# A nanobody against a Flavobacteriaceae lipocalin, edit by edit

Let's begin with the surface the binder covers. Our target is a lipocalin family protein from Flavobacteriaceae, and the site spreads across its beta strands and adjoining loops, mixing acidic, polar and hydrophobic side chains. Every structure and outcome I describe is computed, and none is measured in an experiment.

Here is the target: MKQIIIVLSAFILLSCNQNHKKEDLLGTWDIVSSIDIETGEVEEFPESDEELLAEFKSDSLYLIENSNPTNVFSWRINRDTLFLNEADTVYIKELTADKLVVEYDFIGMIRLELKKRKQ

And here is the starting nanobody: QLQLVESGGGLVQAGGSLRLSCTASGRTGIMGWFRQGPGKEREFVASINGSGSSTYYADSVKGRFTISRDNAKNTLYLQMNSLKSEDTAVYYCAKARRVGGLFSPPDPSNYDVWGKGTRVTVSS

A model of the two together, with the target as the first chain:
Amino acid sequence: MKQIIIVLSAFILLSCNQNHKKEDLLGTWDIVSSIDIETGEVEEFPESDEELLAEFKSDSLYLIENSNPTNVFSWRINRDTLFLNEADTVYIKELTADKLVVEYDFIGMIRLELKKRKQ
Amino acid sequence: QLQLVESGGGLVQAGGSLRLSCTASGRTGIMGWFRQGPGKEREFVASINGSGSSTYYADSVKGRFTISRDNAKNTLYLQMNSLKSEDTAVYYCAKARRVGGLFSPPDPSNYDVWGKGTRVTVSS
Repeated sequence: MKQIIIVLSAFILLSCNQNHKKEDLLGTWDIVSSIDIETGEVEEFPESDEELLAEFKSDSLYLIENSNPTNVFSWRINRDTLFLNEADTVYIKELTADKLVVEYDFIGMIRLELKKRKQ
Repeated sequence: QLQLVESGGGLVQAGGSLRLSCTASGRTGIMGWFRQGPGKEREFVASINGSGSSTYYADSVKGRFTISRDNAKNTLYLQMNSLKSEDTAVYYCAKARRVGGLFSPPDPSNYDVWGKGTRVTVSS
């Protein structure tokens, strides 16, 4: 009788593990949307309009607009937290092979969605 | 190309008030006010998120200055009260980089479009 449903529910609860690996971030990510969490305002960045990238190298994170690096950070990861320049915290909410969702507090909480760039 | 135009600067006596405006030619997200006094580096004054619901102030102006915006008019405001001679500067409005929202609001390198400034002179 419905034993499969009980097993699936248990797996969903166990998937809340937040220990992410540095290697899973490496590479180039397109920034595809931002959300102001307080207001729900969404801004989308379709690839056809302009190039907005985050490039994770082993020691440095580059933010890139239309082929121009705009910012460089040192970075490291601990559990669900990304530390920039050993001070600023960015929370990893989702990380898969092709999707990254982060949240951070600039002036108000912002959520970014990024998509892994195909090589 | 987005353009930002400040207005409302002028001469005012210490203890007085002044309101600056910044009109954008299009929609903007996070915005800030900066100022540059004689012989000084450009310094952060205040910032506001796209909706206007969250603000951040430099300690030197907190309680005296109020940043606000009217998104229907694409206009950013800085209400300056209890002005002091050290508030004398050219005031600039600026638009934050969209990806630069990962950074501290006080860092001017996080802003990619700047107005040409409006001069405020506070006489003693």

I number each chain sequentially, without an antibody scheme. Each mutant is made from the running best and compared with it, beginning with this nanobody, which the model cannot place reliably on the target.

## 1. Ser104 to Glu

I'd call Ser104 to Glu neutral for predicted binding. We have no reliable earlier contacts to compare, but the new glutamate lies near the target's Asp88, and like charges offer no attraction. We keep serine.

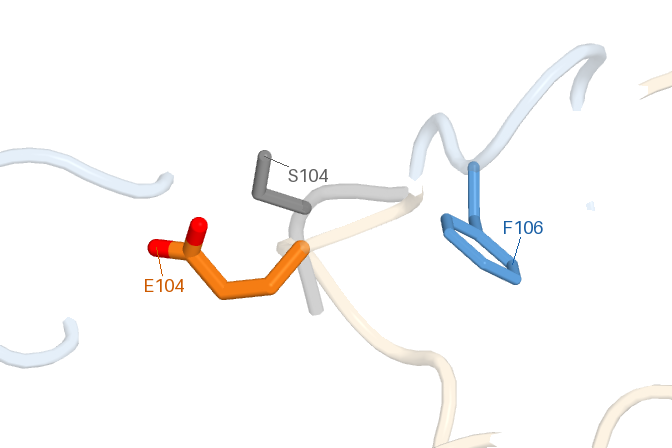
Ser104 to Glu with target Phe106; in the close-ups, the old side chain is gray, the new one orange and target residues blue. Dashes in these pictures mark polar contacts in a single prediction; a bond that most other predictions lack is treated as absent in the text.

## 2. Leu102 to Thr

Introduced into this binder, Leu102 to Thr is a predicted improvement. The nanobody now takes a defined pose, with the smaller, more polar threonine just grazing target Asn71 and Phe106. Such light contact hardly explains the gain, but this becomes the running best.

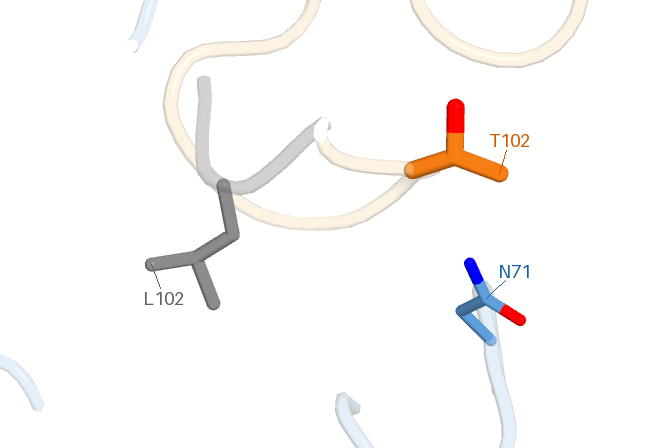
Leu102 to Thr with target Asn71, the old binder overlaid on the new pose.

## 3. Thr102 to Val

With Thr102 to Val, the binder is expected to bind less avidly. Trading a hydroxyl for a methyl lets it rest against target Tyr104 and Phe106, and binder Asn49 meets target Ile107. But the backbone hydrogen bond from binder Gly101 to target Asn71 goes, and binder Asn110 leaves target Phe106. Those losses may outweigh the packing, so threonine stays.

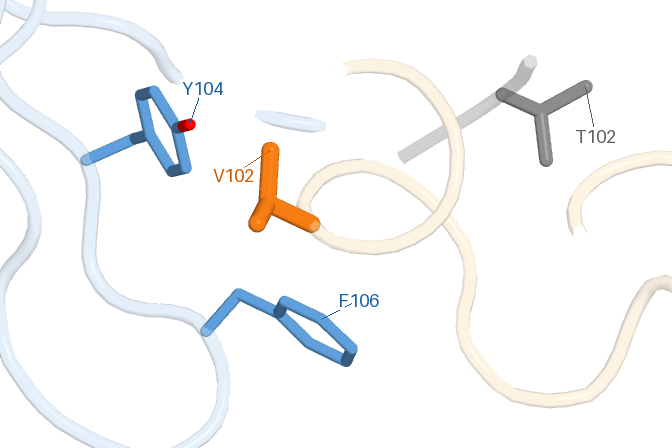
Thr102 to Val with target Tyr104 and Phe106, the old binder overlaid on the new pose.

## 4. Gly29 to Arg

Adding Gly29 to Arg should, by prediction, make binding tighter. Glycine has no lasting contact, whereas arginine hydrogen-bonds to target Ser34, lies against Glu41 and forms a salt bridge with Glu43. Binder Asn49 exchanges a hydrogen bond to target Asp36 for packing on Ile107, and binder Ser54 loses its bond to target Glu38. Positive charge on this acidic patch apparently repays those losses, and we carry it forward.

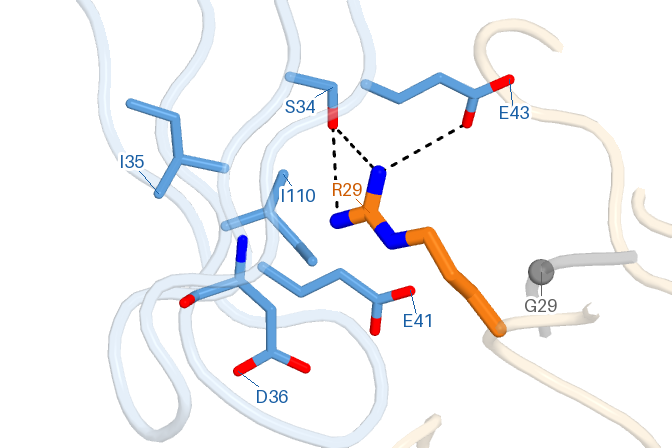
Gly29 to Arg with target Ser34, Asp36, Glu41 and Glu43.

## 5. Tyr111 to Gln

Between the Tyr111 to Gln mutant and the running best, the better predicted binder is the running best. Tyrosine only brushes target Ile107, and glutamine finds no steady partner. Yet binder Ile30, Gly101 and Phe103 lose contacts with target Phe106, Asn71 and Asp88, respectively. Perhaps the ring braces the binder's own loops. We keep it.

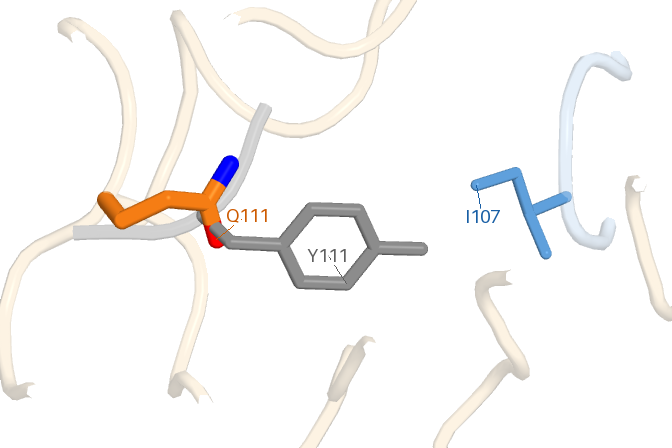
Tyr111 to Gln with target Ile107.

## 6. Phe103 to Ala

We try Phe103 to Ala; modelled binding holds about steady. The ring lies against target Phe73, Leu84, Asp88, Val90 and Tyr104, while alanine keeps only Asp88, adding a backbone hydrogen bond to it. Binder Ser54 regains target Glu38, but binder Asn49 and Gly101 let go of target Ile107 and Asn71. The contacts don't readily explain why so much packing is dispensable. Phenylalanine stays.

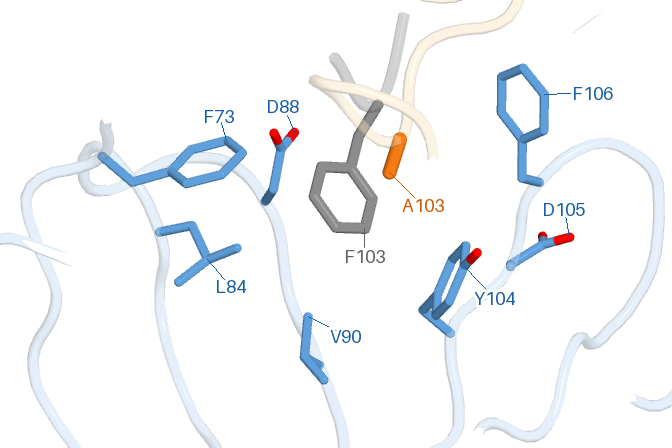
Phe103 to Ala with target Phe73, Leu84, Asp88, Val90 and Tyr104.

## 7. Ile48 to Tyr

I'd call Ile48 to Tyr a heavy loser for predicted binding. Isoleucine scarcely reaches target Ile107, yet with tyrosine the model no longer settles on a pose. I suspect the bulky ring disturbs the nanobody's own packing, and we retain isoleucine.

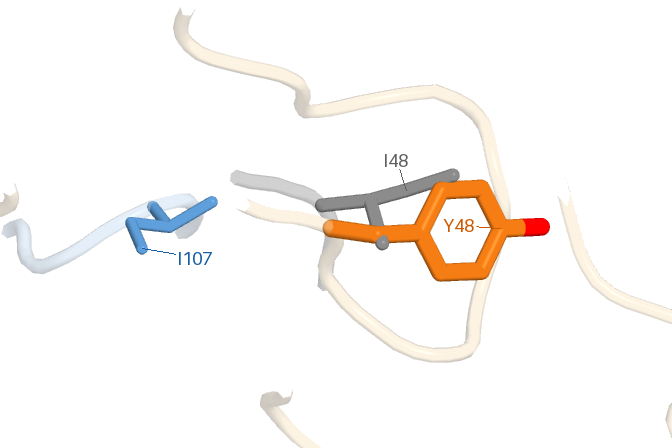
Ile48 to Tyr with target Ile107.

## 8. Pro105 to Val

In this binder, Pro105 to Val is a neutral change for computed binding. Both residues sit against target Phe106 and Ile107, and binder Arg29 adds packing on target Ser34. One compact, nonpolar side chain seems able to replace another here. Without a gain, proline stays.

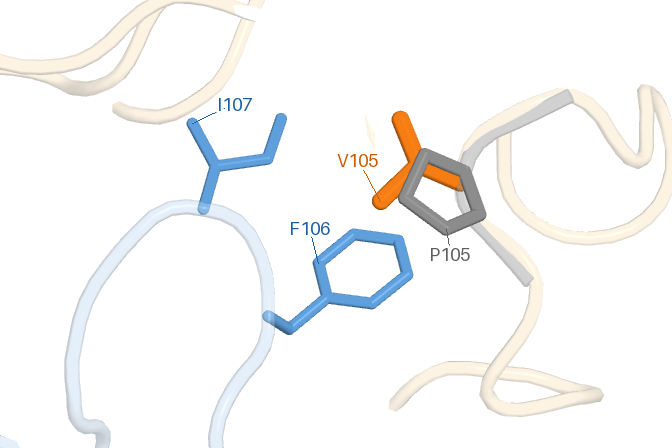
Pro105 to Val with target Phe106 and Ile107.

## 9. Arg98 to Pro

With Arg98 to Pro, the binder may well bind much as before, the model says. Arginine packs against target Glu43 and Phe45 and forms salt bridges with Glu43, Glu50 and Glu65. Proline gives up the bridges and rests on target Phe45 and Leu52, while binder Arg29 settles against target Glu43. The new packing may offset the lost charge. We stay with arginine.

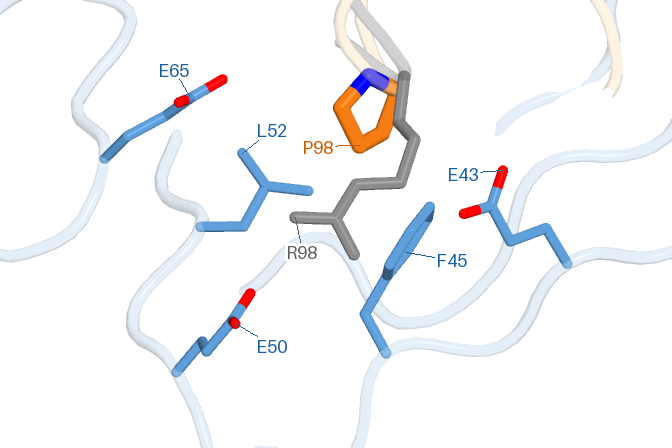
Arg98 to Pro with target Glu43, Phe45, Glu50, Leu52 and Glu65.

## 10. Thr102 to Val, with Arg29 present

Adding Thr102 to Val to the current binder should make modelled binding weaker. Threonine's light touch on target Asn71 and Phe106 gives way to packing on Tyr104, and binder Arg27 loses its salt bridge with target Glu41. Notice that binder Gly101 again loses its bond to target Asn71, which suggests that threonine helps position this loop. We keep it.

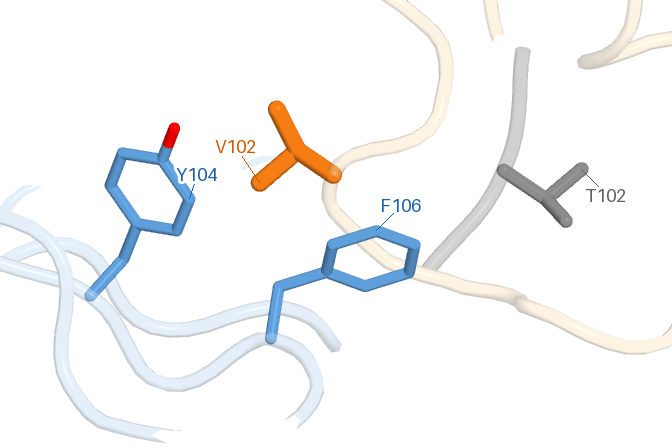
Thr102 to Val with target Tyr104 and Phe106, the old binder overlaid on the new pose.

## 11. Arg98 to Phe

Of the Arg98 to Phe mutant and the running best, the running best is predicted to bind far better. The ring contacts target Ile31 and Phe45, the salt bridges vanish, and binder Arg29 comes off target Glu41. Remember that proline sheds those bridges harmlessly, so the likelier trouble is aromatic bulk among acidic residues. Arginine stays.

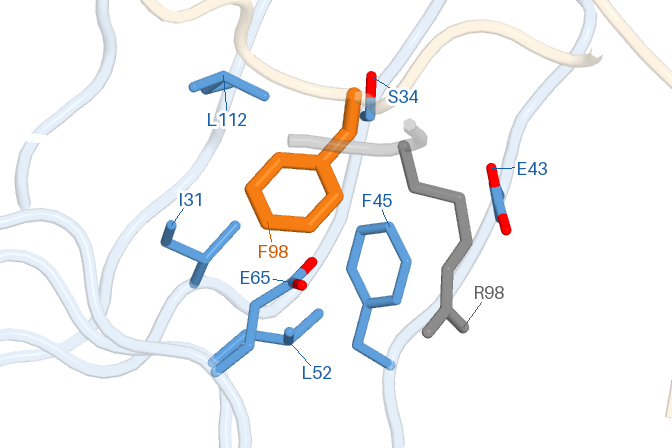
Arg98 to Phe with target Ile31, Glu43, Phe45 and Glu65.

## 12. Pro105 to Asn

We try Pro105 to Asn; binding drops, according to the model. Proline's contact with target Phe106 and Ile107 disappears, although binder Ala96 now reaches that phenylalanine. A polar amide probably suits this hydrophobic loop poorly, and we discard it.

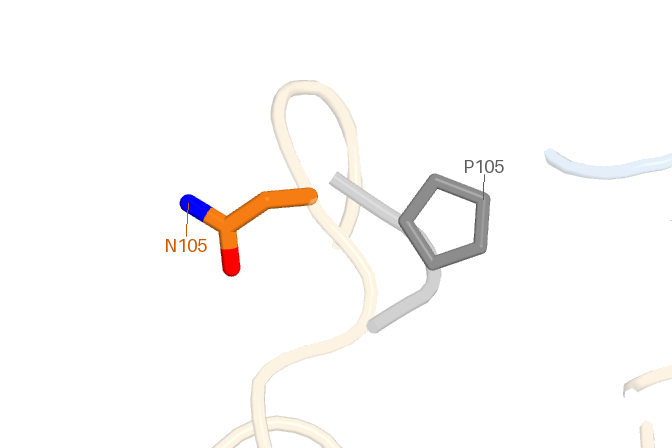
Pro105 to Asn, the old binder overlaid on the new pose, with no target residue near enough to draw.

## 13. Pro105 to Leu

I'd call Pro105 to Leu a loser for predicted binding. Leucine meets target Phe106 and Ile107 just as proline does, so the contacts give no explanation. Since valine is tolerated, I infer that size matters alongside hydrophobicity. Proline remains.

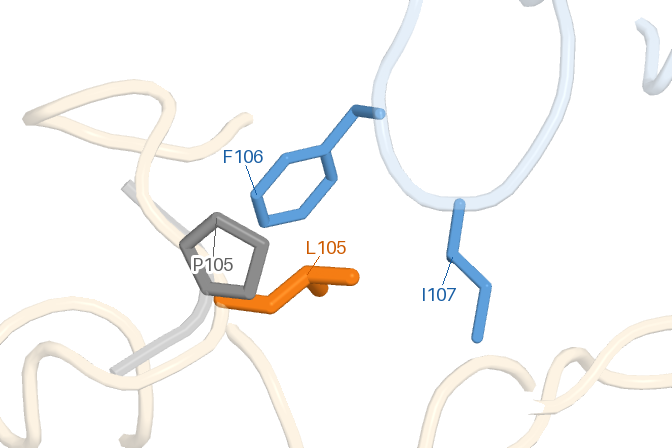
Pro105 to Leu with target Phe106 and Ile107.

## 14. Gly101 to Asn

Introduced here, Gly101 to Asn is an improvement in computed binding. Asparagine preserves glycine's backbone hydrogen bond to target Asn71, and also lies against target Thr70, hydrogen-bonding to its backbone and side chain. Binder Arg98 loses its bridge to target Glu43 but gains packing on Glu50. The amide seems well matched to this polar spot, and it joins the running best.

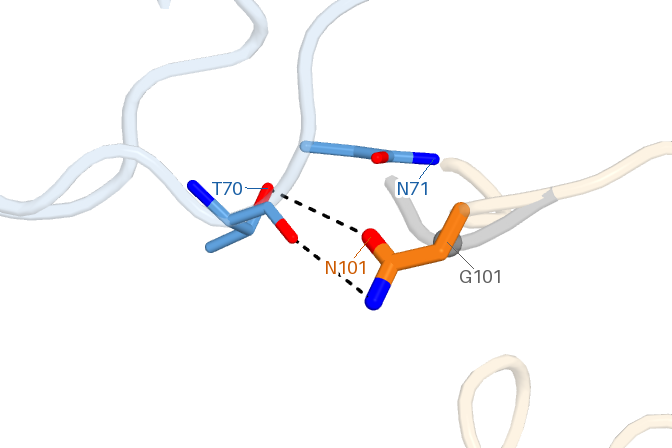
Gly101 to Asn with target Thr70 and Asn71.

## 15. Gly100 to Ala

With Gly100 to Ala, the binder is expected to bind more avidly. Glycine merely skims target Leu63; alanine nestles against target Tyr104 and Phe106 and makes a backbone hydrogen bond to that tyrosine. Binder Arg29 gains a salt bridge with target Asp36, while binder Arg98 loses its packing on target Glu50. The methyl may fill a small gap and stiffen the loop. We carry it forward.

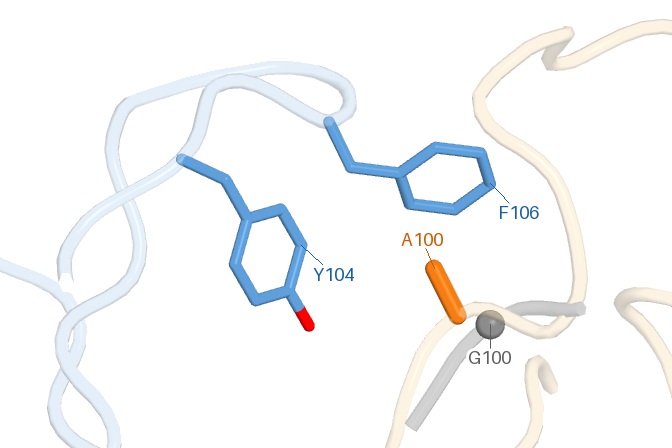
Gly100 to Ala with target Tyr104 and Phe106.

## 16. Arg29 to His

Adding Arg29 to His should make predicted binding weaker. Arginine hydrogen-bonds to target Ser34 and pairs with Asp36 and Glu43, whereas histidine only grazes Glu41 and Glu43. Shorter and mostly uncharged, it probably cannot engage the acidic patch as well. Arginine stays.

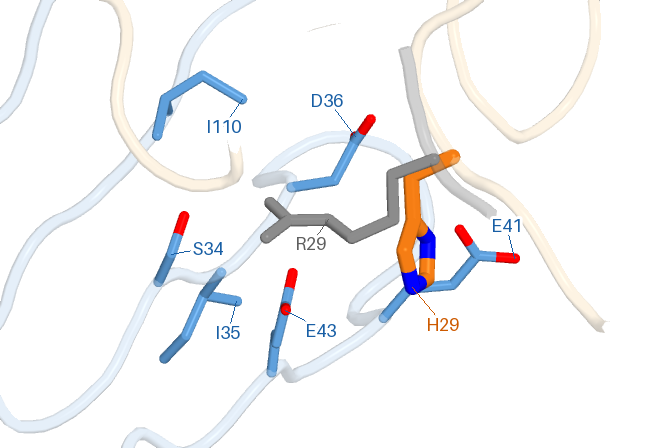
Arg29 to His with target Ser34, Asp36, Glu41 and Glu43.

## 17. Asn49 to Ile

Between the Asn49 to Ile mutant and the running best, predicted binding favors the running best by a wide margin. Either side chain contacts target Ile107, but binder Arg27 loses its bridge to target Glu41, and binder Ala100 its packing on target Tyr104. The branched side chain may shift how the nanobody sits. We keep asparagine.

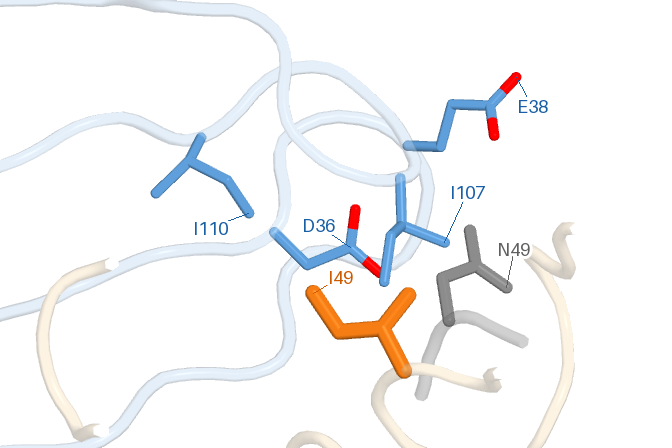
Asn49 to Ile with target Asp36, Glu38, Ile107 and Ile110.

## What this target wants

The overall best carries Gly29 to Arg, Gly100 to Ala, Gly101 to Asn and Leu102 to Thr. It has a confidently modelled interface and is predicted to bind far better than the start.

Here is its sequence: QLQLVESGGGLVQAGGSLRLSCTASGRTRIMGWFRQGPGKEREFVASINGSGSSTYYADSVKGRFTISRDNAKNTLYLQMNSLKSEDTAVYYCAKARRVANTFSPPDPSNYDVWGKGTRVTVSS

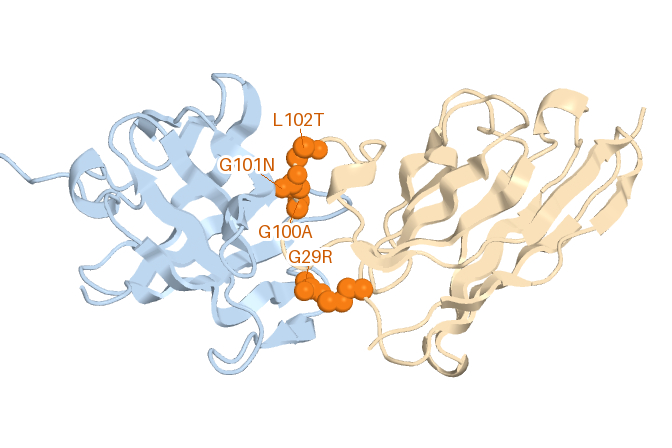
The final complex, target pale blue and binder pale orange, with side chains that differ from the start as orange spheres.

The predictions favor long, positive side chains facing the target's acids, most clearly binder Arg29 at target Asp36 and Glu43. Binder Arg27, Arg97 and Arg98 also form salt bridges, though proline can stand in at 98.

In the binder's long loop, they favor alanine at 100 against target Tyr104 and Phe106, asparagine at 101 for target Thr70 and Asn71, threonine at 102, and a compact nonpolar residue at 105 against target Phe106 and Ile107. Binder Val99 and Phe103 also cover hydrophobic surface, but the former is untested and the latter can shrink to alanine.

Finally, they favor leaving binder Ile48, Asn49 and Tyr111 alone despite their modest contacts, and avoiding histidine at 29, phenylalanine at 98, valine or leucine at 102, and asparagine or leucine at 105.